# Fitting a two-helix minibinder to a Knr4/Smi1-like domain

The surface this binder covers is made largely of loops, with exposed hydrophobic side chains among acidic ones and an acidic stretch of helix alongside. It belongs to our target, a Knr4/Smi1-like domain-containing protein from Streptomyces.

Target sequence: MTDWTVELTRMSAAKQLLRENDTESLWRHEAPRTPATPERLQAVERSIGRTLDSDYASFLLQADGWPAILQDIDLFGTGELLGSQVFSEARELMETLEPEVLETSNITPESALPIGASRTGIDMFLMPQAASGNPAPVIWIAGYEVERYRTFSDFFRGMIDHNLEEVNDLRT

Starting binder, 63 residues: MTKDQVERKVRREAAREARKLAKILAKELESGEVTPEEAKEKLRELAEKFRDKLAEVDEEYNQ

The predicted pose of the binder on its target:
Amino acid sequence: MTDWTVELTRMSAAKQLLRENDTESLWRHEAPRTPATPERLQAVERSIGRTLDSDYASFLLQADGWPAILQDIDLFGTGELLGSQVFSEARELMETLEPEVLETSNITPESALPIGASRTGIDMFLMPQAASGNPAPVIWIAGYEVERYRTFSDFFRGMIDHNLEEVNDLRT
Amino acid sequence: MTKDQVERKVRREAAREARKLAKILAKELESGEVTPEEAKEKLRELAEKFRDKLAEVDEEYNQ
């Protein structure tokens, strides 16, 4: 069971350090969005035709997305998942992936859900459909599989770690 | 080192290089030196380099 109070606090601390060290203003420094309602999650599930991964859903009930979670990559909330332009663009980008990438990373474009995308680049966070009762993995794709996480919580902790690495990079 | 350890090192290096390129491209997009399409092309080129590098690791460990 993920304690989102702890994880959101950890990410906020990382983002504060990032803001302090991004003296050239290279990146957007956004707050997490206000929590989604259960009604909004139900609307998303109707729109996408499936139940949301429970770990991701529990995050959305605490923070309904987080723009620029890492560099210019947005972590989507219900607003995007209900059919925003950025969500549609992420679906289109997913369809441009080479067959070799799809096969190697075991991505089925028809069932994979984009849960994040870069505004200006090629990065996506994809959540393939998991078997009933199992957590969905998260795959970071940027023309190839950058990293793979067993659960959404592991992915979120990974983003904290990458933000702390970015802080270190900015200090040099 | 195991195959998994080598692959993790390559992916970590790739992620650092991608972040570095993204910073350069952010400045060039703002200044108009590159178009959005040109920026994505450069990101895809870097991705190809690391896909090739990972393929070399795979070949080396399958001898």
């Amino acid at each position: 069971m993920t304690d989102w109070t702890v994880e959101l606090t950890r990410m906020s601390a990382a983002k504060q350090l990032l803001r302090e060290n991004d003296t050239e203003s290279l990146w957007r420094h956004e707050a997490p969005r206000t929590p989604a309602t259960p009604e909004r999650l139900q609307a998303v599930e109707r729109s996408i035709g499936r139940t949301l991964d429970s770990d991701y859903a529990s995050f959305l009930l605490q923070a309904d997305g987080w723009p620029a979670i890492l560099q210019d990559i947005d972590l989507f909330g219900t607003g995007e998942l209900l059919g925003s332009q950025v969500f549609s663009e992420a679906r289109e980008l997913m369809e441009t992936l080479e067959p070799e990438v799809l096969e190697t990373s075991n991505i089925t474009p028809e069932s994979a859900l984009p849960i994040g995308a870069s505004r200006t680049g090629i990065d996506m966070f994809l959540m393939p459909q998991a078997a009933s009762g199992n957590p969905a993995p998260v795959i970071w794709i940027a023309g190839y599989e950058v990293e793979r996480y067993r659960t959404f919580s592991d992915f979120f902790r990974g983003m904290i770690d990458h933000n702390l690495e970015e802080v270190n990079d900015l200090r040099t | 080192m195991t195959k998994d350890q080598v692959e993790r090192k390559v992916r970590r290096e790739a992620a650092r290089e991608a972040r570095k390129l993204a910073k350069i491209l952010a400045k060039e997009l703002e200044s108009g030196e590159v178009t959005p399409e040109e920026a994505k092309e450069k990101l895809r080129e870097l991705a190809e380099k690391f896909r090739d590098k990972l393929a070399e690791v795979d070949e080396e460990y399958n001898q």

The binder's first helix meets target Leu26, Trp27 and Gln71 and pairs with the acidic Glu165, Glu166 and Asp169. Its second helix lies over the target loops carrying Ile122 and Tyr144.

Nothing is measured in a lab: the structures are computed, and each effect is judged from the modelled interface. Every step mutates the best binder so far, called the parent.

## Contacts along both helices

Q: What happens if we change leucine 43 to phenylalanine and arginine 44 to glutamine?

A: Predicted affinity falls sharply. In the parent, both second-helix residues rest on target Ile122, and Leu43 also meets target Gly121. The variant cannot be placed reliably. An aromatic ring may fit poorly against this loop, but either mutation could be responsible.

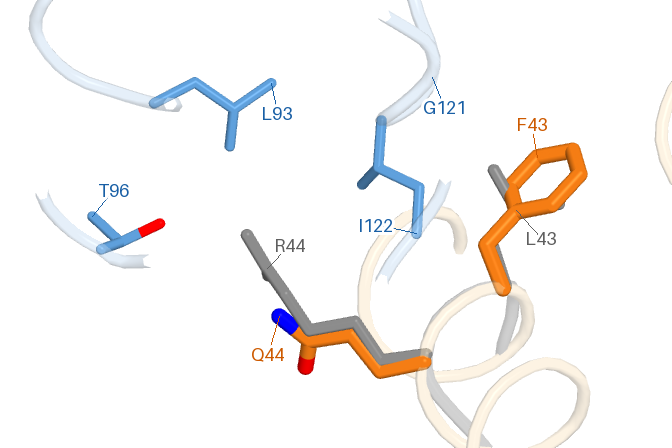
Leucine 43 to phenylalanine and arginine 44 to glutamine on the parent's pose, with old side chains gray, new ones orange, and target residues, including Gly121 and Ile122, blue. Here and below, any dashes link polar atoms that lie close in one sampled model; the discussion ignores those that don't recur across predictions.

Q: On the first helix, what about arginine 11 to lysine with lysine 23 to histidine?

A: This scores far below the parent, and its docking is uncertain. The original Arg11 hydrogen-bonds to the backbone of target Glu145, while Lys23 lies on target Leu26 and Trp27 and pairs with Glu166. Histidine, shorter and mostly neutral, would probably give up that salt bridge.

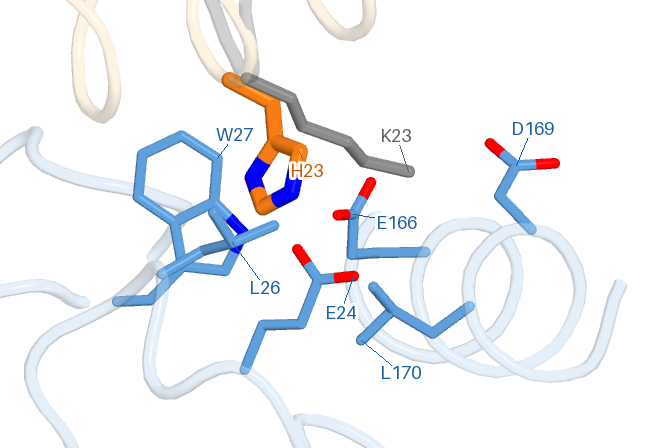
Lysine 23 to histidine, overlaid on the parent near target Leu26, Trp27 and Glu166.

Q: Suppose we take lysine 40 to alanine and leucine 43 to isoleucine?

A: Predicted affinity falls steeply, leaving no dependable model of the complex. Both original side chains cover target Gly121 and Ile122. Alanine has little reach and isoleucine branches closer to the backbone, so the pair may cover this loop less well.

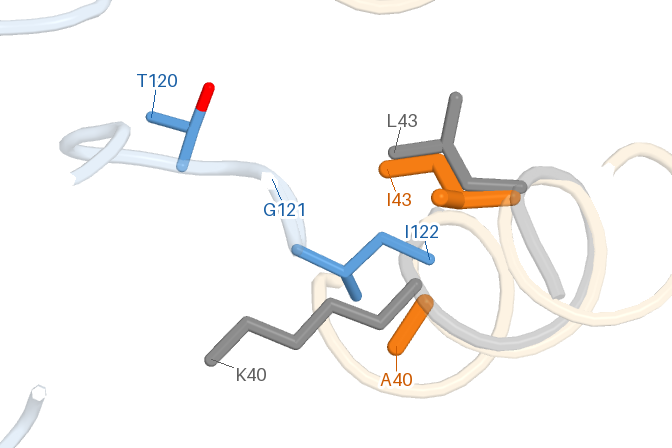
Lysine 40 to alanine and leucine 43 to isoleucine, overlaid beside target Thr120, Gly121 and Ile122.

Q: How does arginine 44 to methionine fare alongside alanine 47 to asparagine?

A: It scores far below the parent and has no clear placement. Binder Arg44 normally touches target Ile122, and binder Ala47 sits against target Gly143 and Tyr144. Alanine lets a helix approach closely, so a larger, polar residue could be hard to accommodate.

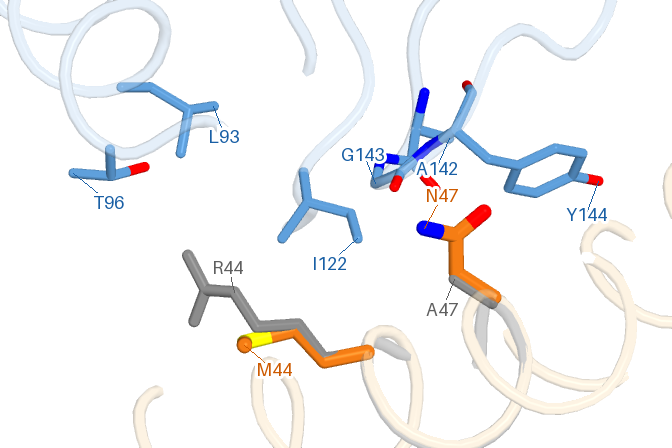
Arginine 44 to methionine and alanine 47 to asparagine, overlaid near target Ile122, Gly143 and Tyr144.

Q: What follows from arginine 11 to lysine plus arginine 51 to methionine?

A: A large fall in predicted affinity follows, and the new contacts are unresolved. The parent's Arg51 lies on target Tyr144 and forms a salt bridge with Glu100. Methionine could pack against a ring, but it offers an acid no charge.

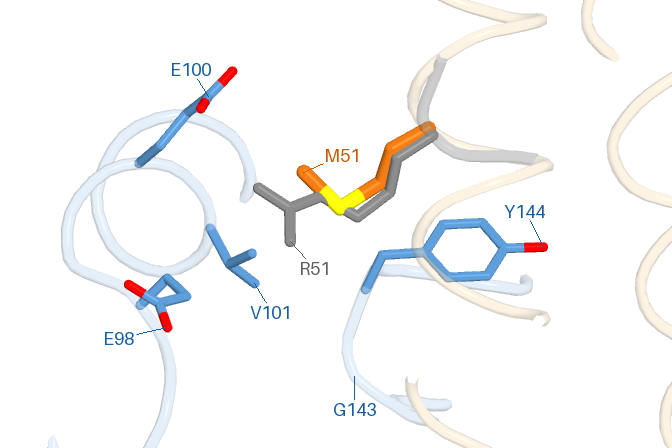
Arginine 51 to methionine beside target Glu100 and Tyr144.

Q: And if arginine 11 to lysine is paired with leucine 43 to phenylalanine?

A: The pair scores far below the parent, without a trustworthy pose. It alters both the hydrogen-bond donor to target Glu145 and the packing against Gly121 and Ile122. Neither mutation is tested alone, so their costs cannot be separated.

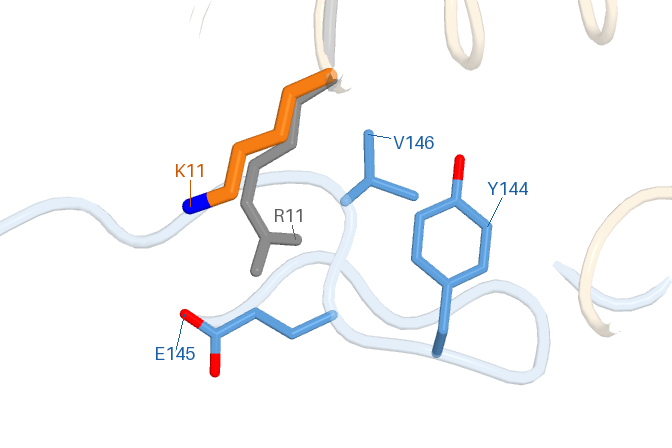
Arginine 11 to lysine, overlaid near target Tyr144, Glu145 and Val146.

Q: What do two hydrophobic replacements do, arginine 11 to methionine and lysine 40 to leucine?

A: Predicted affinity falls a long way, and the binder's position becomes uncertain. Methionine's side chain cannot donate a hydrogen bond to the backbone of target Glu145, and leucine may not follow lysine's path across target Gly121 and Ile122.

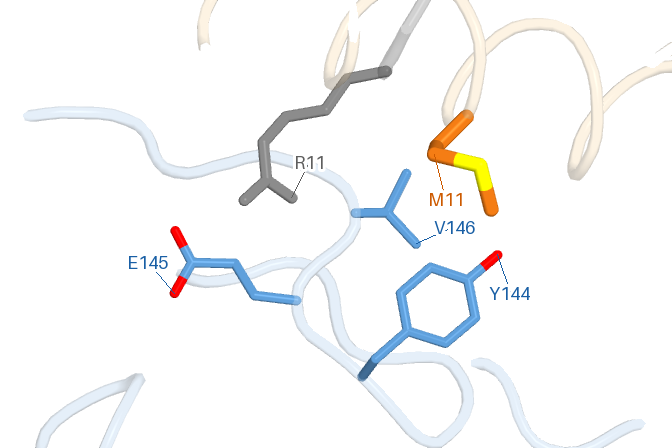
Arginine 11 to methionine beside target Glu145 and Val146.

Q: What if we enlarge two first-helix residues, alanine 15 to leucine and alanine 22 to tryptophan?

A: The variant scores below the parent. The alanines hardly reach the target, whereas Leu15 meets target Trp140 and Val146, and Trp22 meets target Trp27 and Thr120. Elsewhere, binder Arg51 loses its salt bridge to target Glu100. The added bulk may disturb the overall fit.

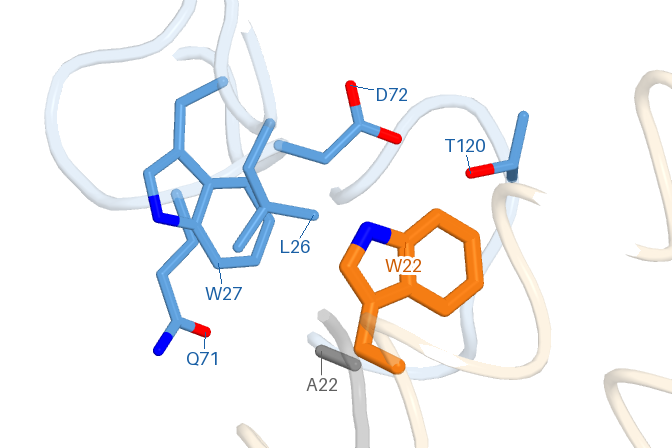
Alanine 22 to tryptophan among target Trp27, Gln71 and Thr120.

Q: Where do arginine 19 to alanine and arginine 51 to glutamate take us?

A: Predicted affinity falls heavily, and no reliable complex emerges. The parent's Arg19 pairs with target Glu165, Glu166 and Asp169, and its Arg51 with target Glu100. Both positive charges disappear, and the new glutamate may be repelled by the nearby target acids.

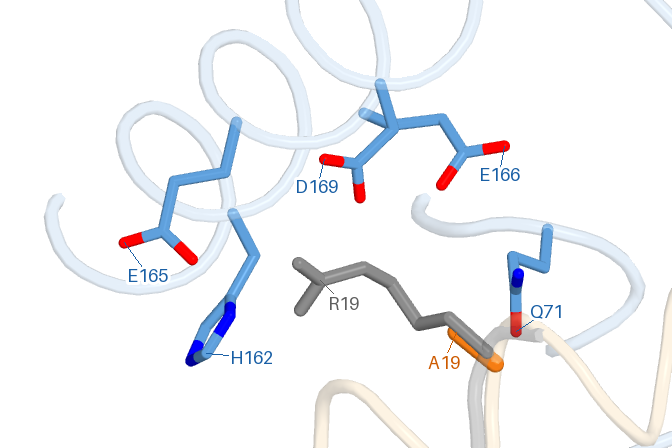
Arginine 19 to alanine, overlaid near target Gln71, Glu165, Glu166 and Asp169.

Q: How about arginine 11 to leucine with lysine 40 to arginine?

A: This scores far below the parent, with no settled docking. Binder position 40 keeps its charge by the target's Ile122 loop, but leucine cannot make the hydrogen bond to target Glu145. Arg11 looks important, though it always changes alongside another residue.

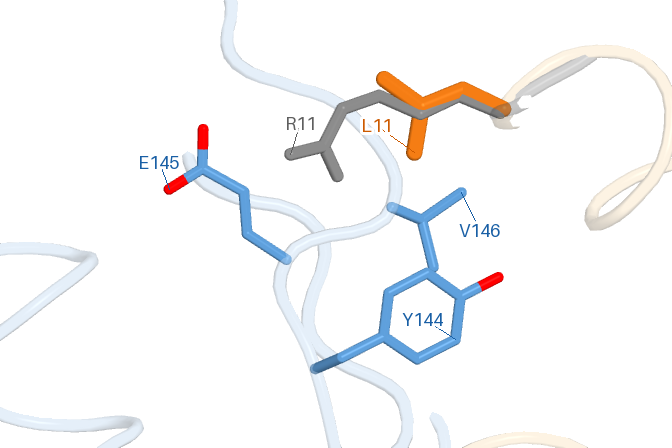
Arginine 11 to leucine, overlaid beside target Tyr144 and Glu145.

Q: Near target Tyr144, what comes of arginine 51 to glutamine and leucine 54 to phenylalanine?

A: Predicted affinity falls greatly. Glutamine cannot keep the salt bridge to target Glu100. Binder Leu54 only grazes target Tyr144, and the variant's placement is too doubtful to tell whether phenylalanine reaches that ring.

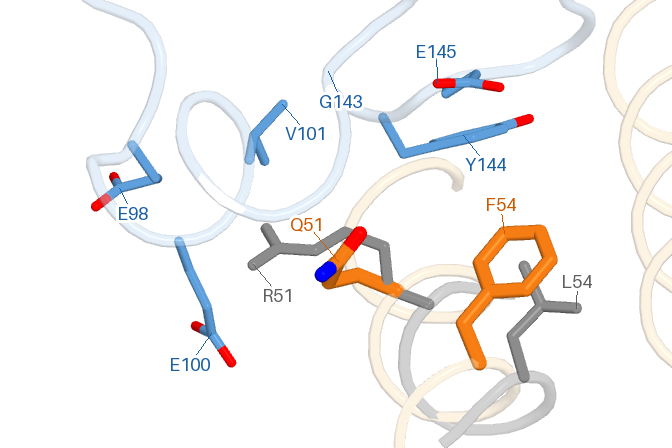
Arginine 51 to glutamine and leucine 54 to phenylalanine near target Glu100 and Tyr144.

## Around target Gln71, Leu26 and Trp27

Q: What happens with alanine 22 to arginine and lysine 23 to arginine?

A: Predicted affinity rises sharply, and this variant becomes the parent. Where alanine scarcely made contact, Arg22 lies against target Gln71, hydrogen-bonds to it and forms a salt bridge with Asp123. Binder Arg23 keeps lysine's contacts with target Leu26, Trp27 and Glu166 and adds a salt bridge to Asp169. Meanwhile, binder Leu54 settles on target Tyr144, and binder Arg51 loses target Glu100.

Arginine plausibly suits this mixed surface because its stem packs while its charged tip reaches acids. The two mutations share the credit.

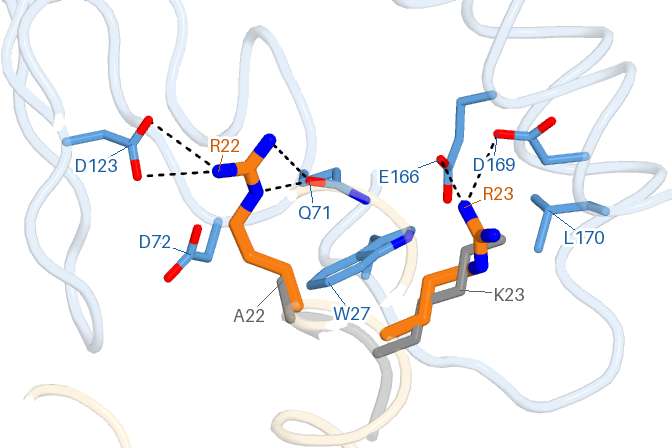
Alanine 22 to arginine and lysine 23 to arginine among target Gln71, Asp123, Glu166 and Asp169.

Q: From this parent, what do alanine 15 to methionine and alanine 26 to valine do?

A: Predicted affinity is about unchanged, so the parent stays. Met15 packs against target Val146 and His162, which alanine only brushed, and Val26 keeps alanine's contacts with target Leu26 and Trp27. Binder Arg51 regains target Glu100, but binder Arg19 loses a hydrogen bond to target His162. Gains and losses may cancel.

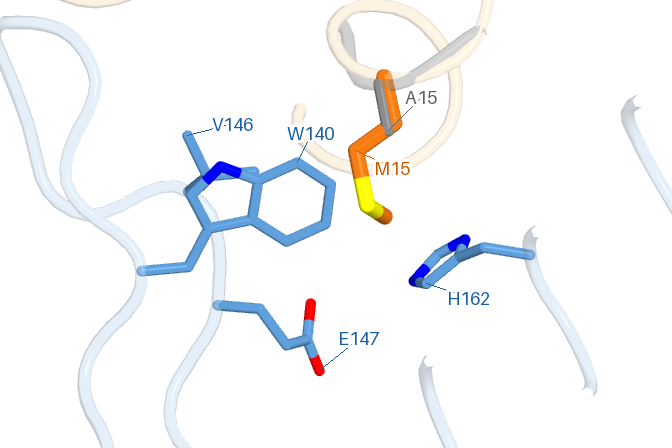
Alanine 15 to methionine beside target Trp140, Val146 and His162.

Q: Suppose we change arginine 23 to methionine and alanine 39 to histidine?

A: The result scores below the parent. Met23 still covers target Leu26 and Trp27 and reaches Leu170, but the salt bridges to Glu166 and Asp169 vanish. Binder His39 gains packing on target Thr120, while binder Arg51 loses target Glu98 and Val101, and binder Leu54 leaves target Tyr144. This suggests that position 23 benefits from charge as well as packing.

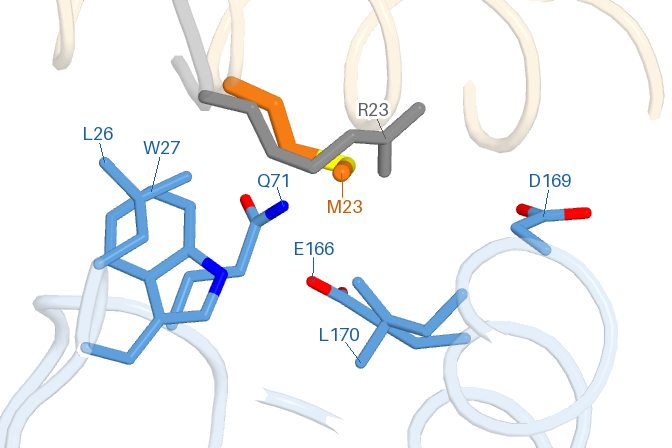
Arginine 23 to methionine near target Trp27, Glu166, Asp169 and Leu170.

Q: What is the effect of alanine 26 to leucine with proline 36 to lysine?

A: Predicted affinity falls. Leu26 on the binder meets target Leu26 and Trp27, just as alanine does. Binder Lys36 rests on target Thr120, which proline only skimmed, but binder Lys40 loses that contact. Binder Arg19 also loses its bond to target His162, and binder Arg23 its packing on target Asp169. With valine tolerated at 26, leucine may be too large, though losing proline could also matter.

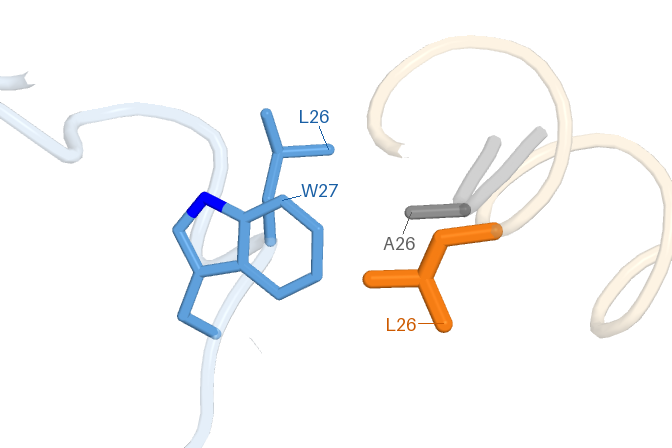
Alanine 26 to leucine against target Leu26 and Trp27.

## The target's acidic patches and Tyr144 loop

Q: How do arginine 19 to glutamine and lysine 27 to arginine compare with the parent?

A: They score about level with it and are not carried forward. Gln19 keeps the backbone hydrogen bond to target Gln71 and trades arginine's salt bridges for a hydrogen bond to Glu166. Binder Arg27 preserves the pairing with target Glu24. Among other shifts, binder Arg16 picks up target Asp169, perhaps compensating for the missing charge.

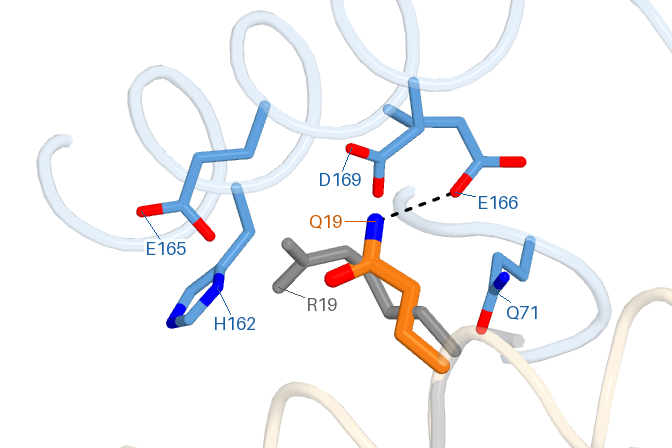
Arginine 19 to glutamine beside target Gln71 and Glu166.

Q: What if we reverse two charges, arginine 11 to glutamate and arginine 44 to glutamate?

A: Predicted affinity falls. Glu11 loses the hydrogen bond to target Glu145 and makes little contact. At binder position 44, packing on target Ile122 gives way to a negative charge near target Glu98, and binder Arg51 loses its hold on target Glu98 and Tyr144. Repulsion probably contributes.

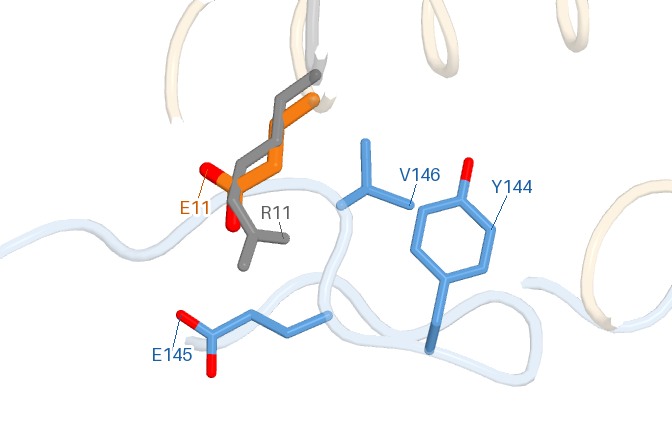
Arginine 11 to glutamate near target Glu145 and Val146.

Q: What do we get from arginine 19 to alanine with phenylalanine 50 to methionine?

A: This variant scores above the parent and replaces it. Ala19 keeps the backbone hydrogen bond to target Gln71 but sheds arginine's other contacts, while binder Arg16 takes up target Glu165 and Asp169. Binder Met50 packs against target Tyr144, where phenylalanine had no consistent contact. Binder Ala14 joins it there as Arg51 and Leu54 withdraw, and Arg51 also loses its salt bridge to target Glu98.

The same mutation at 19 accompanied a large fall earlier, with a different partner and parent. Its effect may depend on context, and neither mutation here can claim the gain alone.

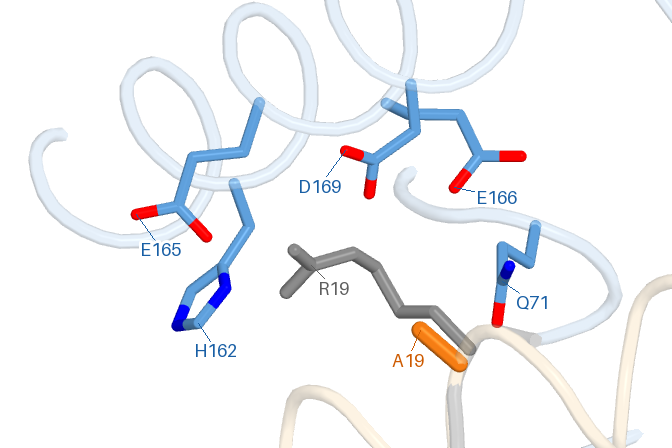
Arginine 19 to alanine near target Gln71, Glu165 and Asp169.

Q: What about arginine 16 to glutamine together with arginine 22 to histidine?

A: Predicted affinity falls steeply, so the parent stands. The variant has no convincing placement. Glutamine removes the charge paired with target Glu165 and Asp169, and histidine probably lacks the reach and charge to engage both target Gln71 and Asp123.

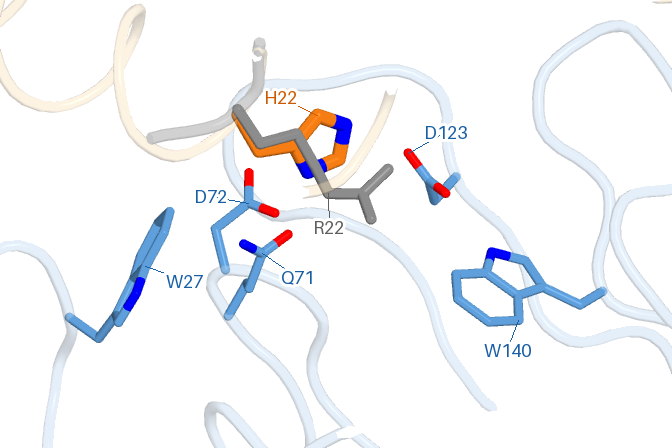
Arginine 22 to histidine, overlaid beside target Gln71, Asp72 and Asp123.

## The whole interface

The best design carries alanine 22 to arginine, lysine 23 to arginine, arginine 19 to alanine and phenylalanine 50 to methionine. It scores far above the start, and its interface is predicted with confidence.

Final binder: MTKDQVERKVRREAAREAAKLRRILAKELESGEVTPEEAKEKLRELAEKMRDKLAEVDEEYNQ

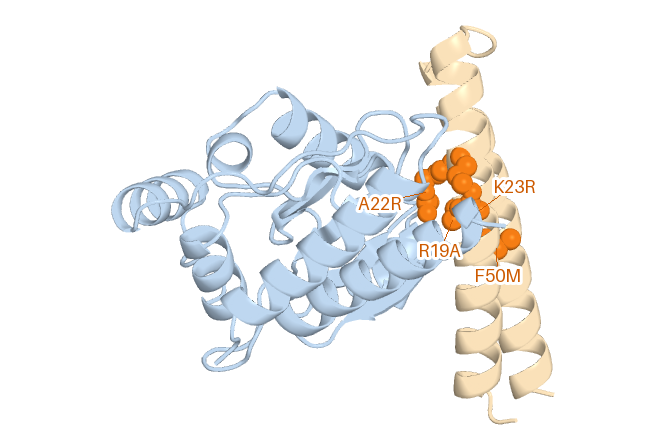
The final complex, with the target pale blue, the binder pale orange and side chains that differ from the start as orange spheres.

On the binder's first helix, the predictions favor long, positive side chains: Arg22 at target Gln71 and Asp123, Arg23 spanning target Leu26, Trp27, Glu166 and Asp169, and Arg16 at target Glu165 and Asp169. They also favor keeping Arg11 at the backbone of target Glu145, and lysine or arginine at 27 near target Glu24. Position 19 can be small, since it holds target Gln71 through a backbone hydrogen bond.

On the second helix, they favor close packing: Lys40, Leu43 and Arg44 over the target's Ile122 loop, with small Ala47 and flexible Met50 against target Tyr144. Binder Arg51 adds a hydrogen bond to the backbone of target Gly143.

Because the mutations come in pairs, rules for single positions remain inferences. Within that limit, the predictions argue against placing acids opposite this acidic surface, stripping charge from binder positions 16, 22 or 23, and adding hydrophobic bulk at 15, 22 or 26 merely to make more contact.